# Mutating an antibody against a staphylococcal cyclophilin-like protein

The target is a cyclophilin-like domain-containing protein from Staphylococcus: MTHISLTIQDKTYDATLYDNPTTHQLSTLLPLTITMNELHGNEKYHTLDTTLPTNAEAVRTIKTGDFMLYGDNTLVLFYQDFSTPYTYTKLGKLNDTTDLENLLGHGNVTITISKAE

The starting antibody Fv, with its heavy chain (HC) and light chain (LC) each numbered sequentially, is: VH: EVQLVESGGGLVQPGGSLRLSCVASGLTISKYSFSWVRQAPGKGLEWVSAISGNGGNTYYSDSVKGRFTISRDSSMNTLYLQMDSLRVEDTAVYFCARGFGLSDSGRRRALLTFKYWGQGTLVTVSS VL: QSVVTQPPSVSAAPGQKVTISCSGGSFDLGGLVVSWYQQLPGTAPKLLIYDDDVRPSGIPDRFSGSKSGTSATLDITGLQTGDEADYYCGTDDRYAFYYVFGGGTKLTVL

Predicted complex (target, then binder):
Amino acid sequence: MTHISLTIQDKTYDATLYDNPTTHQLSTLLPLTITMNELHGNEKYHTLDTTLPTNAEAVRTIKTGDFMLYGDNTLVLFYQDFSTPYTYTKLGKLNDTTDLENLLGHGNVTITISKAE
Amino acid sequence: EVQLVESGGGLVQPGGSLRLSCVASGLTISKYSFSWVRQAPGKGLEWVSAISGNGGNTYYSDSVKGRFTISRDSSMNTLYLQMDSLRVEDTAVYFCARGFGLSDSGRRRALLTFKYWGQGTLVTVSS
Amino acid sequence: QSVVTQPPSVSAAPGQKVTISCSGGSFDLGGLVVSWYQQLPGTAPKLLIYDDDVRPSGIPDRFSGSKSGTSATLDITGLQTGDEADYYCGTDDRYAFYYVFGGGTKLTVL
Repeated sequence: MTHISLTIQDKTYDATLYDNPTTHQLSTLLPLTITMNELHGNEKYHTLDTTLPTNAEAVRTIKTGDFMLYGDNTLVLFYQDFSTPYTYTKLGKLNDTTDLENLLGHGNVTITISKAE
Repeated sequence: EVQLVESGGGLVQPGGSLRLSCVASGLTISKYSFSWVRQAPGKGLEWVSAISGNGGNTYYSDSVKGRFTISRDSSMNTLYLQMDSLRVEDTAVYFCARGFGLSDSGRRRALLTFKYWGQGTLVTVSS
Repeated sequence: QSVVTQPPSVSAAPGQKVTISCSGGSFDLGGLVVSWYQQLPGTAPKLLIYDDDVRPSGIPDRFSGSKSGTSATLDITGLQTGDEADYYCGTDDRYAFYYVFGGGTKLTVL
């Protein structure tokens, strides 16, 4: 289990990465400042210029704060609870999601992902 | 009863413009994603454009990007497709189609699966 | 630009079963969501299957969908003459923001 930080505007969220080949390779890209695009009031996504290892599975249920990979290059941060037919590789989750939706808003948002101190 | 009724089709010359309308009844269009889907005579279905219910984001196939504009007027419960710089290959029946919303399955998703369809309006682009 | 392919036609006798494929070739469909549509002659399409294998209310259970690897299928059992139609698969790539239909399959009931 690896701890990372997601900084949105001036607020930092602590997140826990699962231990798998995907998260090991993602960690080599940190720190990463990305503009994440909005999808339908549910999630933010960003397509990387590179690919990551995949182990996509039918997750069925999404929880606010879940952090996942779609395909081999798209990072997804979820901020709503819902059911999904899509498959994802699990990356991790935010440990505390207080005010997350309000802070993310419903437009594009810039997020910095870094290793936790 | 949910109904989608397209109008505004007709004969137009290449380079011309048309605006299609899709009037919805039995639902509130701002709660759902909508798409235009076309079918050239004797051909298969082709997705053209979509507008999301939440936020009103717009999306286009590569074949129409830059020439077509999807929009809606929530007060009139009407979806529009403005078609500019029309070409012969745009000749088709144009369908208005509704994707899934929150109330359909208790799910939130991209919503480009089309549950309701209008009967279509024919656009003919010919000299 | 994902392309899915369908056989152009299939046929079988009344009461029989047909399987209509929707193939990504070497492309894995596991990350996409597949739907199936029926289009009777002269009519608008009708949704038969969504979310790979879910029937909307009002669709008989003799219609079923599945997806595995690079292929999705629509199975129709107990064929009836009223099932003569064109059948389209459609694929939804959540973050690519476009929808792709297969080329369609004409079902003839002989």

Every structure and binding outcome here comes from prediction, and none has been measured.

Mutant 1. The first mutations are HC Ser103 to Asp, in CDR-H3, and LC Gly31 to Asn, in CDR-L1. The serine has no lasting contact with the target, while the glycine's backbone hydrogen-bonds to target Tyr70. With both in place, the antibody is predicted to bind better, and this becomes the parent sequence. LC Asn31 keeps the backbone bond and adds a hydrogen bond to target Thr87. That bond is a plausible source of the gain, though HC Asp103 could contribute without settling against the target.

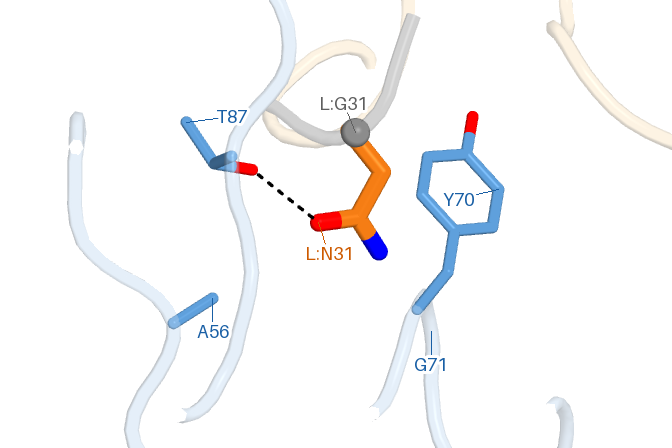
LC Gly31 to Asn, with the old residue in gray, the new one in orange and target Ala56, Tyr70, Gly71 and Thr87 in blue. Dashes in these pictures mark polar contacts in a single prediction; a bond that most other predictions lack is treated as absent in the text.

Mutant 2. HC Arg108 to Tyr, in CDR-H3, comes with LC Asn31 to Ser. The arginine rests against target Asn42, and the asparagine bonds to target Tyr70 and Thr87. Together these mutations improve the predicted affinity, and both carry forward. HC Tyr108 only grazes target Asn42 and Phe82. LC Ser31 keeps the backbone bond to target Tyr70 and packs against that residue, but gives up the bond to Thr87. These contacts do not clearly explain the gain.

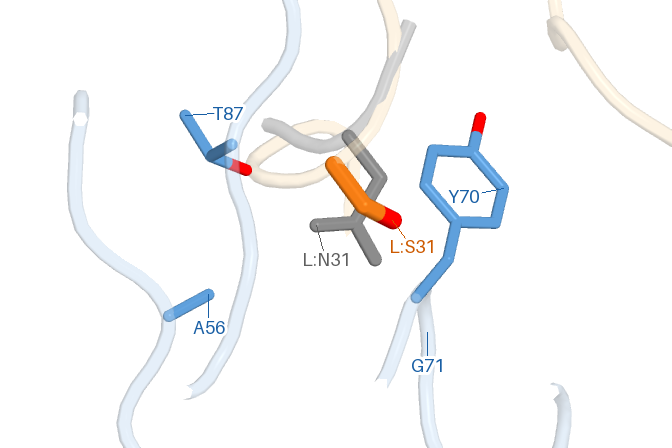
LC Asn31 to Ser, beside target Ala56, Tyr70, Gly71 and Thr87.

Mutant 3. Next are HC Arg107 to Gly, in CDR-H3, and LC Asp93 to Phe, in CDR-L3. The arginine hydrogen-bonds to target Gln80 and lies against Phe82, while the aspartate both packs against and hydrogen-bonds to target Tyr70. If these mutations are introduced, binding is expected to weaken, so the parent sequence stays. Neither new residue keeps a stable contact, and LC Phe97 loses touch with target Tyr45. Either mutation could be responsible, since glycine lacks arginine's reach and a phenyl ring cannot replace aspartate's hydrogen bond.

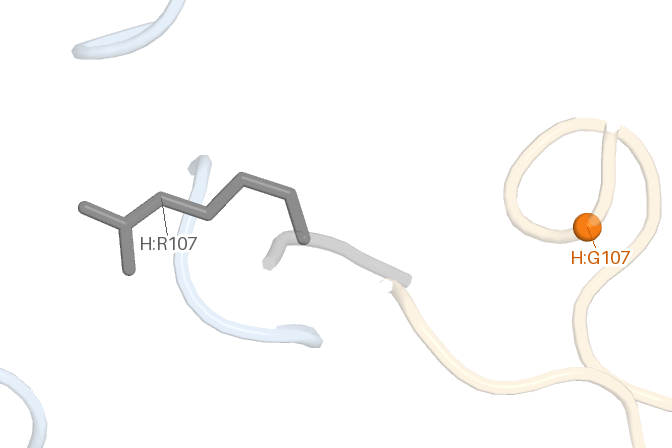
HC Arg107 to Gly, with the old binder overlaid on the new pose and no target residue near enough to draw.

Mutant 4. HC Arg107 to Leu is paired with LC Asp92 to Asn, in CDR-L3. The arginine contacts target Gln80 and Phe82, and the aspartate hydrogen-bonds to target Tyr86. With these installed, the antibody is modelled as a far inferior binder, and the pair is dropped. HC Leu107 still meets target Phe82 but has no polar tip for Gln80. LC Asn92 retains the bond to target Tyr86, yet LC Asp93 loses its bond to target Tyr70, which LC Arg94 now leans on. The lost bonds or the altered charges may account for the drop.

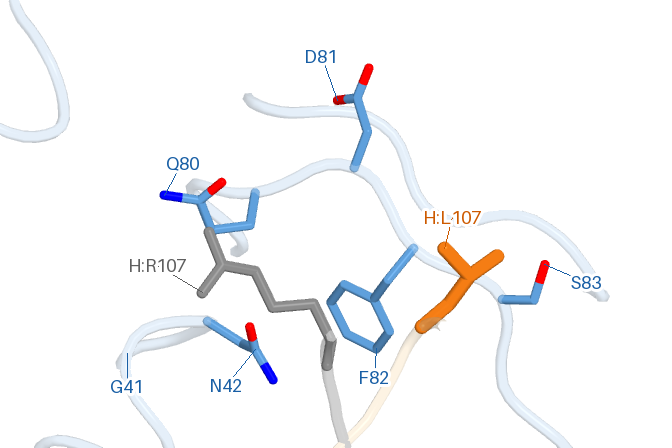
HC Arg107 to Leu, among target residues including Asn42, Gln80 and Phe82.

Mutant 5. This mutant combines HC Ser105 to Leu, in CDR-H3, with LC Asp93 to Trp. The serine has no regular partner, while the aspartate sits against target Tyr70 and hydrogen-bonds to it. Carrying both, the antibody is predicted to attach less firmly, and neither is kept. HC Leu105 finds no partner either, and LC Trp93 hardly reaches target Tyr70. Taken with mutant 3, this suggests that a small polar residue suits LC position 93 better than a bulky aromatic one, although neither ring is tested alone.

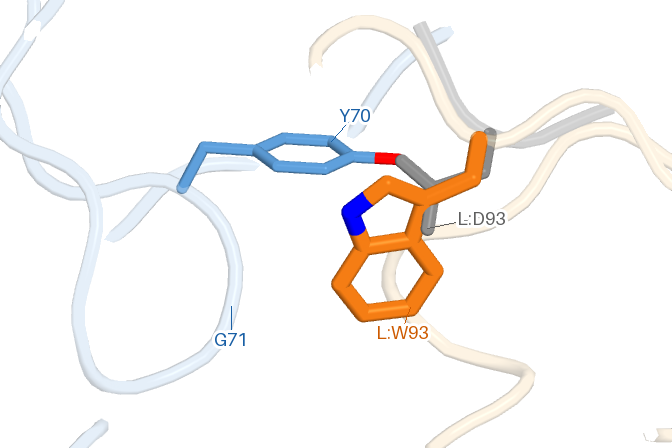
LC Asp93 to Trp, next to target Tyr70 and Gly71.

Mutant 6. HC Asp103 to Gln and HC Arg109 to Gln, both in CDR-H3, join LC Asp92 to Val. HC Asp103 has no stable contact, HC Arg109 brushes target Pro85, and LC Asp92 bonds to target Tyr86. In the prediction, this antibody holds the target much less firmly, so the parent sequence stands. HC Gln103 remains unengaged, HC Gln109 brushes target His40, and LC Val92 only skims target Tyr86. As in mutant 4, LC Asp93 loses its bond to target Tyr70 while LC Arg94 gains packing there. The repetition hints that LC Asp92 helps organize its loop.

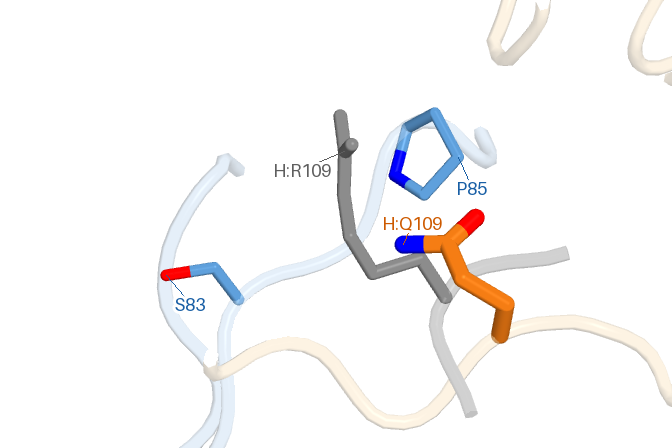
HC Arg109 to Gln, shown with target Ser83 and Pro85.

Mutant 7. HC Asn57 to Tyr, in CDR-H2, accompanies LC Ser31 to Asn. HC Asn57 makes no persistent contact, while the serine packs against target Tyr70 and bonds to it through the backbone. With these in place, computed binding is better, giving a new parent sequence. HC Tyr57 lies against target Glu38 and hydrogen-bonds to the backbone of target His106. LC Asn31 keeps the contacts with target Tyr70 and recovers the bond to Thr87, while LC Phe97 trades target Tyr45 for His40. The tyrosine's longer reach and the restored bond may both help.

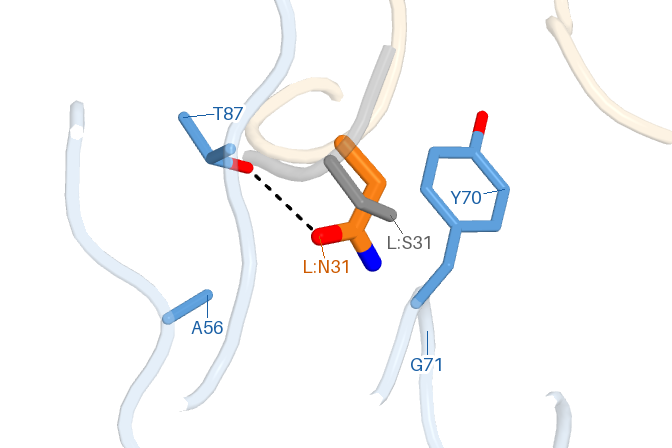
LC Ser31 to Asn, near target Ala56, Tyr70, Gly71 and Thr87.

Mutant 8. Two CDR-L1 neighbors change, LC Leu32 to Gly and LC Val33 to Leu. The old leucine lightly touches target Tyr70, and the valine rests on target Pro85 and Tyr86. The pair gives an improved predicted affinity and joins the parent sequence. The new residues touch the same partners as the old ones. Meanwhile, LC Gly30 and LC Asn31 lose their hydrogen bonds to target Thr87, and LC Asp93 loses its bond to target Tyr70. Glycine might let the loop relax, but the contacts leave the gain unexplained.

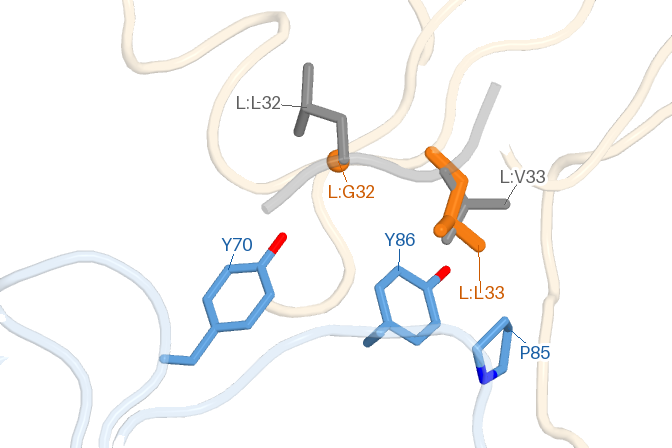
LC Leu32 to Gly and LC Val33 to Leu, with target Tyr70, Pro85 and Tyr86.

Mutant 9. LC Arg94 to Met and LC Tyr95 to His both fall in CDR-L3. The arginine forms a salt bridge with target Glu43, packs against Leu39, Tyr70 and Tyr86, and makes a backbone hydrogen bond to Tyr70. The tyrosine nestles among target Leu39, Glu43, Tyr45, Tyr70, Thr74, Val76 and Tyr88, hydrogen-bonding to Glu43 and Tyr88. If both are replaced, binding is predicted to weaken sharply, and the mutant is set aside. Neither new residue can be placed reliably. Chemistry suggests a reason for the loss: methionine cannot form the salt bridge, and histidine is probably too short to fill the tyrosine's pocket.

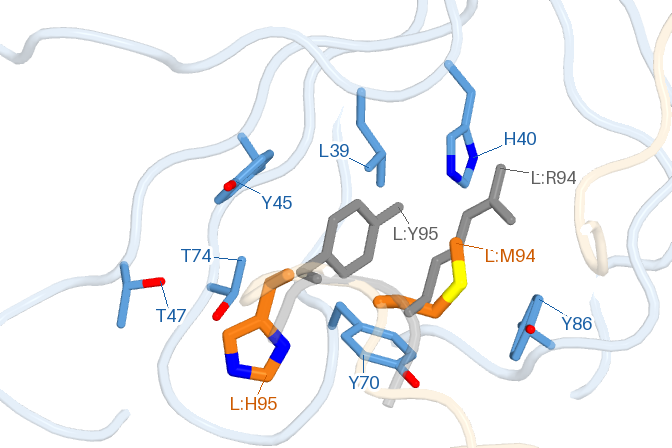
LC Arg94 to Met and LC Tyr95 to His, with target residues including Leu39, Tyr45, Tyr70 and Tyr86.

Mutant 10. HC Leu102 to Tyr and HC Ala110 to Val, in CDR-H3, come with LC Leu33 to Val. HC Leu102 has no settled contact, the alanine grazes target Tyr86, and LC Leu33 covers target Pro85 and Tyr86. With all three installed, the antibody is expected to be a superior binder, and it becomes the parent sequence. HC Tyr102 packs against target His40, which HC Leu111 releases, and both valines sit on target Pro85 and Tyr86. Hydrogen bonds also form from HC Arg107 to target Gln80 and from the HC Tyr108 backbone to target Asn42. A snugger CDR-H3 is a likely explanation, though no single mutation can be credited.

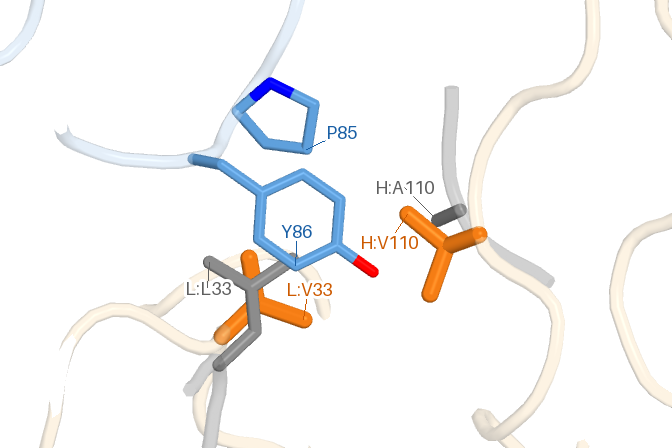
LC Leu33 to Val and HC Ala110 to Val, beside target Pro85 and Tyr86.

Mutant 11. LC Tyr95 to Met is combined with LC Phe97 to Tyr, also in CDR-L3. LC Tyr95 fills its pocket and bonds to target Glu43 and Tyr88, while the phenylalanine leans on target Leu39 and Tyr45. Carrying these, the antibody is predicted to attach far less firmly, and they are discarded. LC Met95 still touches target Leu39, Tyr45, Tyr70 and Thr74, but loses Glu43, Val76 and Tyr88. LC Tyr97 turns to target His40. Hydrophobic bulk alone seems insufficient for the pocket, although the second mutation may share the blame.

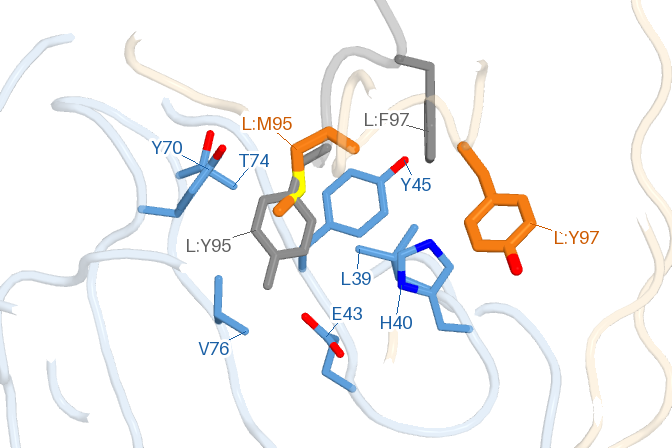
LC Tyr95 to Met and LC Phe97 to Tyr, with target residues including Leu39, His40, Glu43 and Tyr45.

Mutant 12. Here the mutations are HC Tyr108 to Phe and LC Gly32 to Ser. The tyrosine now packs against target Leu39 and His40, with a backbone bond to Asn42, and the glycine skims target Tyr70 and Tyr86. The modelled antibody holds the target less firmly, leaving the parent sequence unchanged. HC Phe108 keeps the backbone bond but loses the packing. LC Ser32 touches as lightly as glycine, yet LC Arg94 loses its packing and backbone bond with target Tyr70. The hydroxyl may help position the HC ring, or the serine may disturb the neighboring LC loop.

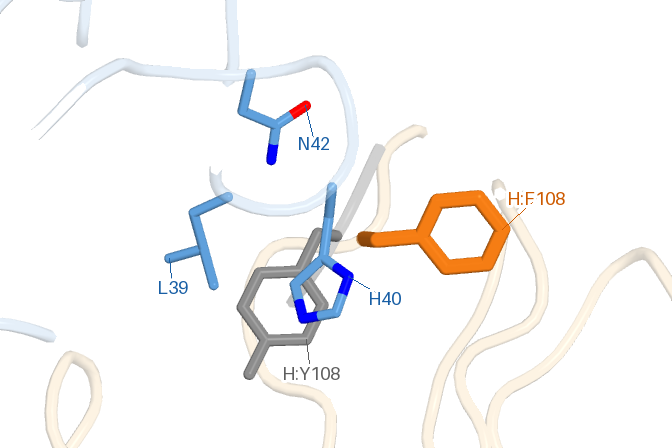
HC Tyr108 to Phe, near target Leu39, His40 and Asn42.

Mutant 13. HC Tyr59 to Asn, in CDR-H2, joins HC Arg109 to Pro and LC Tyr95 to Leu. HC Tyr59 brushes target His40, the arginine brushes target Pro85 and Tyr86, and LC Tyr95 occupies its pocket. With these in place, predicted binding is much worse, and none is retained. LC Leu95 reaches only target Tyr45, Tyr70 and Thr74, and the antibody shifts on the target. HC Pro109 meets target Phe82 and HC Val110 gains target His40, but HC Arg107 loses its bond to target Gln80 and HC Tyr108 lets go of target His40 and Asn42. An underfilled pocket and a proline-constrained loop could both contribute.

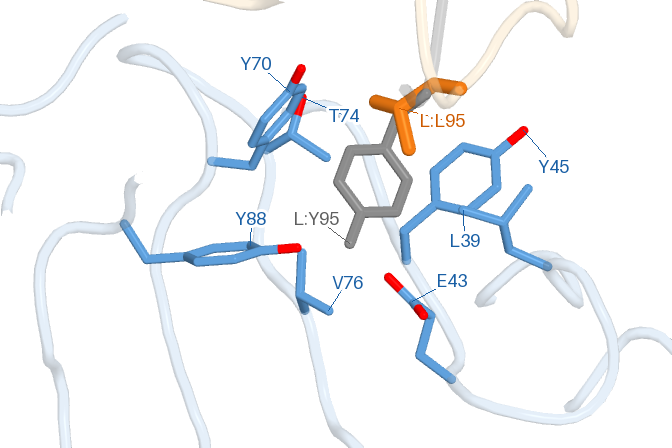
LC Tyr95 to Leu, among target residues including Glu43, Tyr45, Tyr70 and Tyr88.

Mutant 14. LC Asp92 to Met is paired with LC Tyr95 to Met. The aspartate packs against and bonds to target Tyr86, and the tyrosine bonds to target Glu43 and Tyr88 within its pocket. These mutations severely compromise the computed affinity and are not adopted. LC Met92 touches target Tyr86 without a hydrogen bond, and LC Met95 contacts only target Tyr45 and Tyr70. The antibody repositions, gaining HC contacts with target Glu38, Gly41 and Ser83 while losing HC bonds to target Gln80 and Asn42. The polar groups of CDR-L3 probably help hold the whole Fv in register.

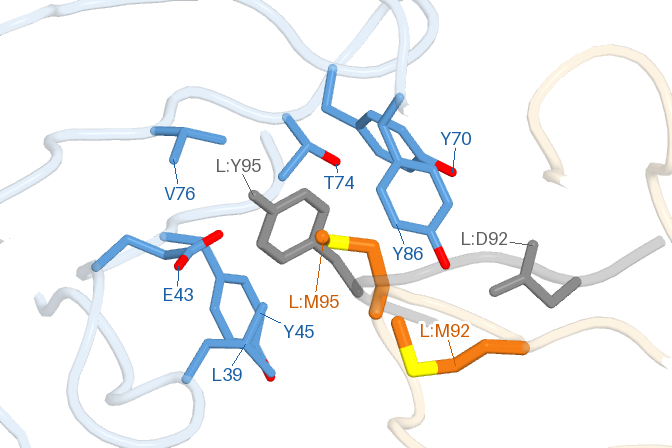
LC Asp92 to Met and LC Tyr95 to Met, with target residues including Glu43, Tyr45, Tyr70 and Tyr86.

The best design is mutant 10, which has a confidently modelled interface and is predicted to bind far better than the start. It carries HC Asn57 to Tyr, Leu102 to Tyr, Ser103 to Asp, Arg108 to Tyr and Ala110 to Val, along with LC Gly31 to Asn and Leu32 to Gly.

Its sequence is: VH: EVQLVESGGGLVQPGGSLRLSCVASGLTISKYSFSWVRQAPGKGLEWVSAISGNGGYTYYSDSVKGRFTISRDSSMNTLYLQMDSLRVEDTAVYFCARGFGYDDSGRYRVLLTFKYWGQGTLVTVSS VL: QSVVTQPPSVSAAPGQKVTISCSGGSFDLGNGVVSWYQQLPGTAPKLLIYDDDVRPSGIPDRFSGSKSGTSATLDITGLQTGDEADYYCGTDDRYAFYYVFGGGTKLTVL

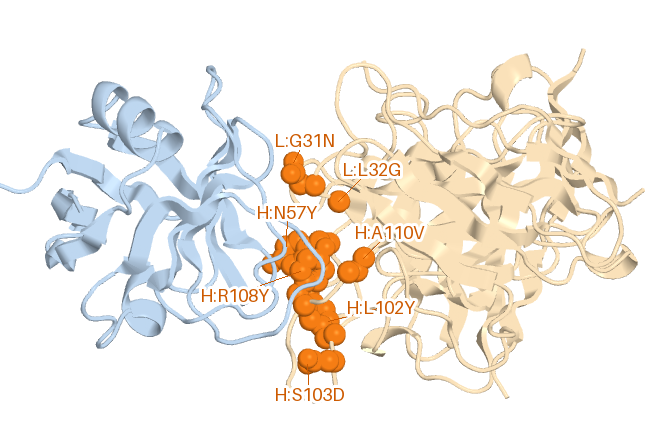
The whole final complex, with the target in pale blue, the binder in pale orange and side chains that differ from the start as orange spheres.

For this target, the predictions favor an interface anchored by CDR-L3. LC Tyr95 supplies a ring for the largely hydrophobic pocket on the target's strands, plus a hydroxyl for target Glu43 and Tyr88. Around it, LC Arg94 offers a positive charge to target Glu43, LC Asp92 bonds to target Tyr86, the small LC Asp93 fits against target Tyr70, and LC Phe97 covers target Leu39 and Tyr45.

Along the target's loops, the favored design has tyrosines at HC positions 57, 102 and 108 around target His40, and valines at HC 110 and LC 33 over target Pro85 and Tyr86. HC Arg107 provides a long polar reach to target Gln80, and LC Asn31 an amide for target Thr87.

Because the mutations always come in groups, these preferences are inferences. The clearest warning is against replacing LC Tyr95 or LC Asp92, since every mutant that does so is predicted to bind far worse. The predictions also discourage large aromatics at LC 93 and short or nonpolar residues at HC 107.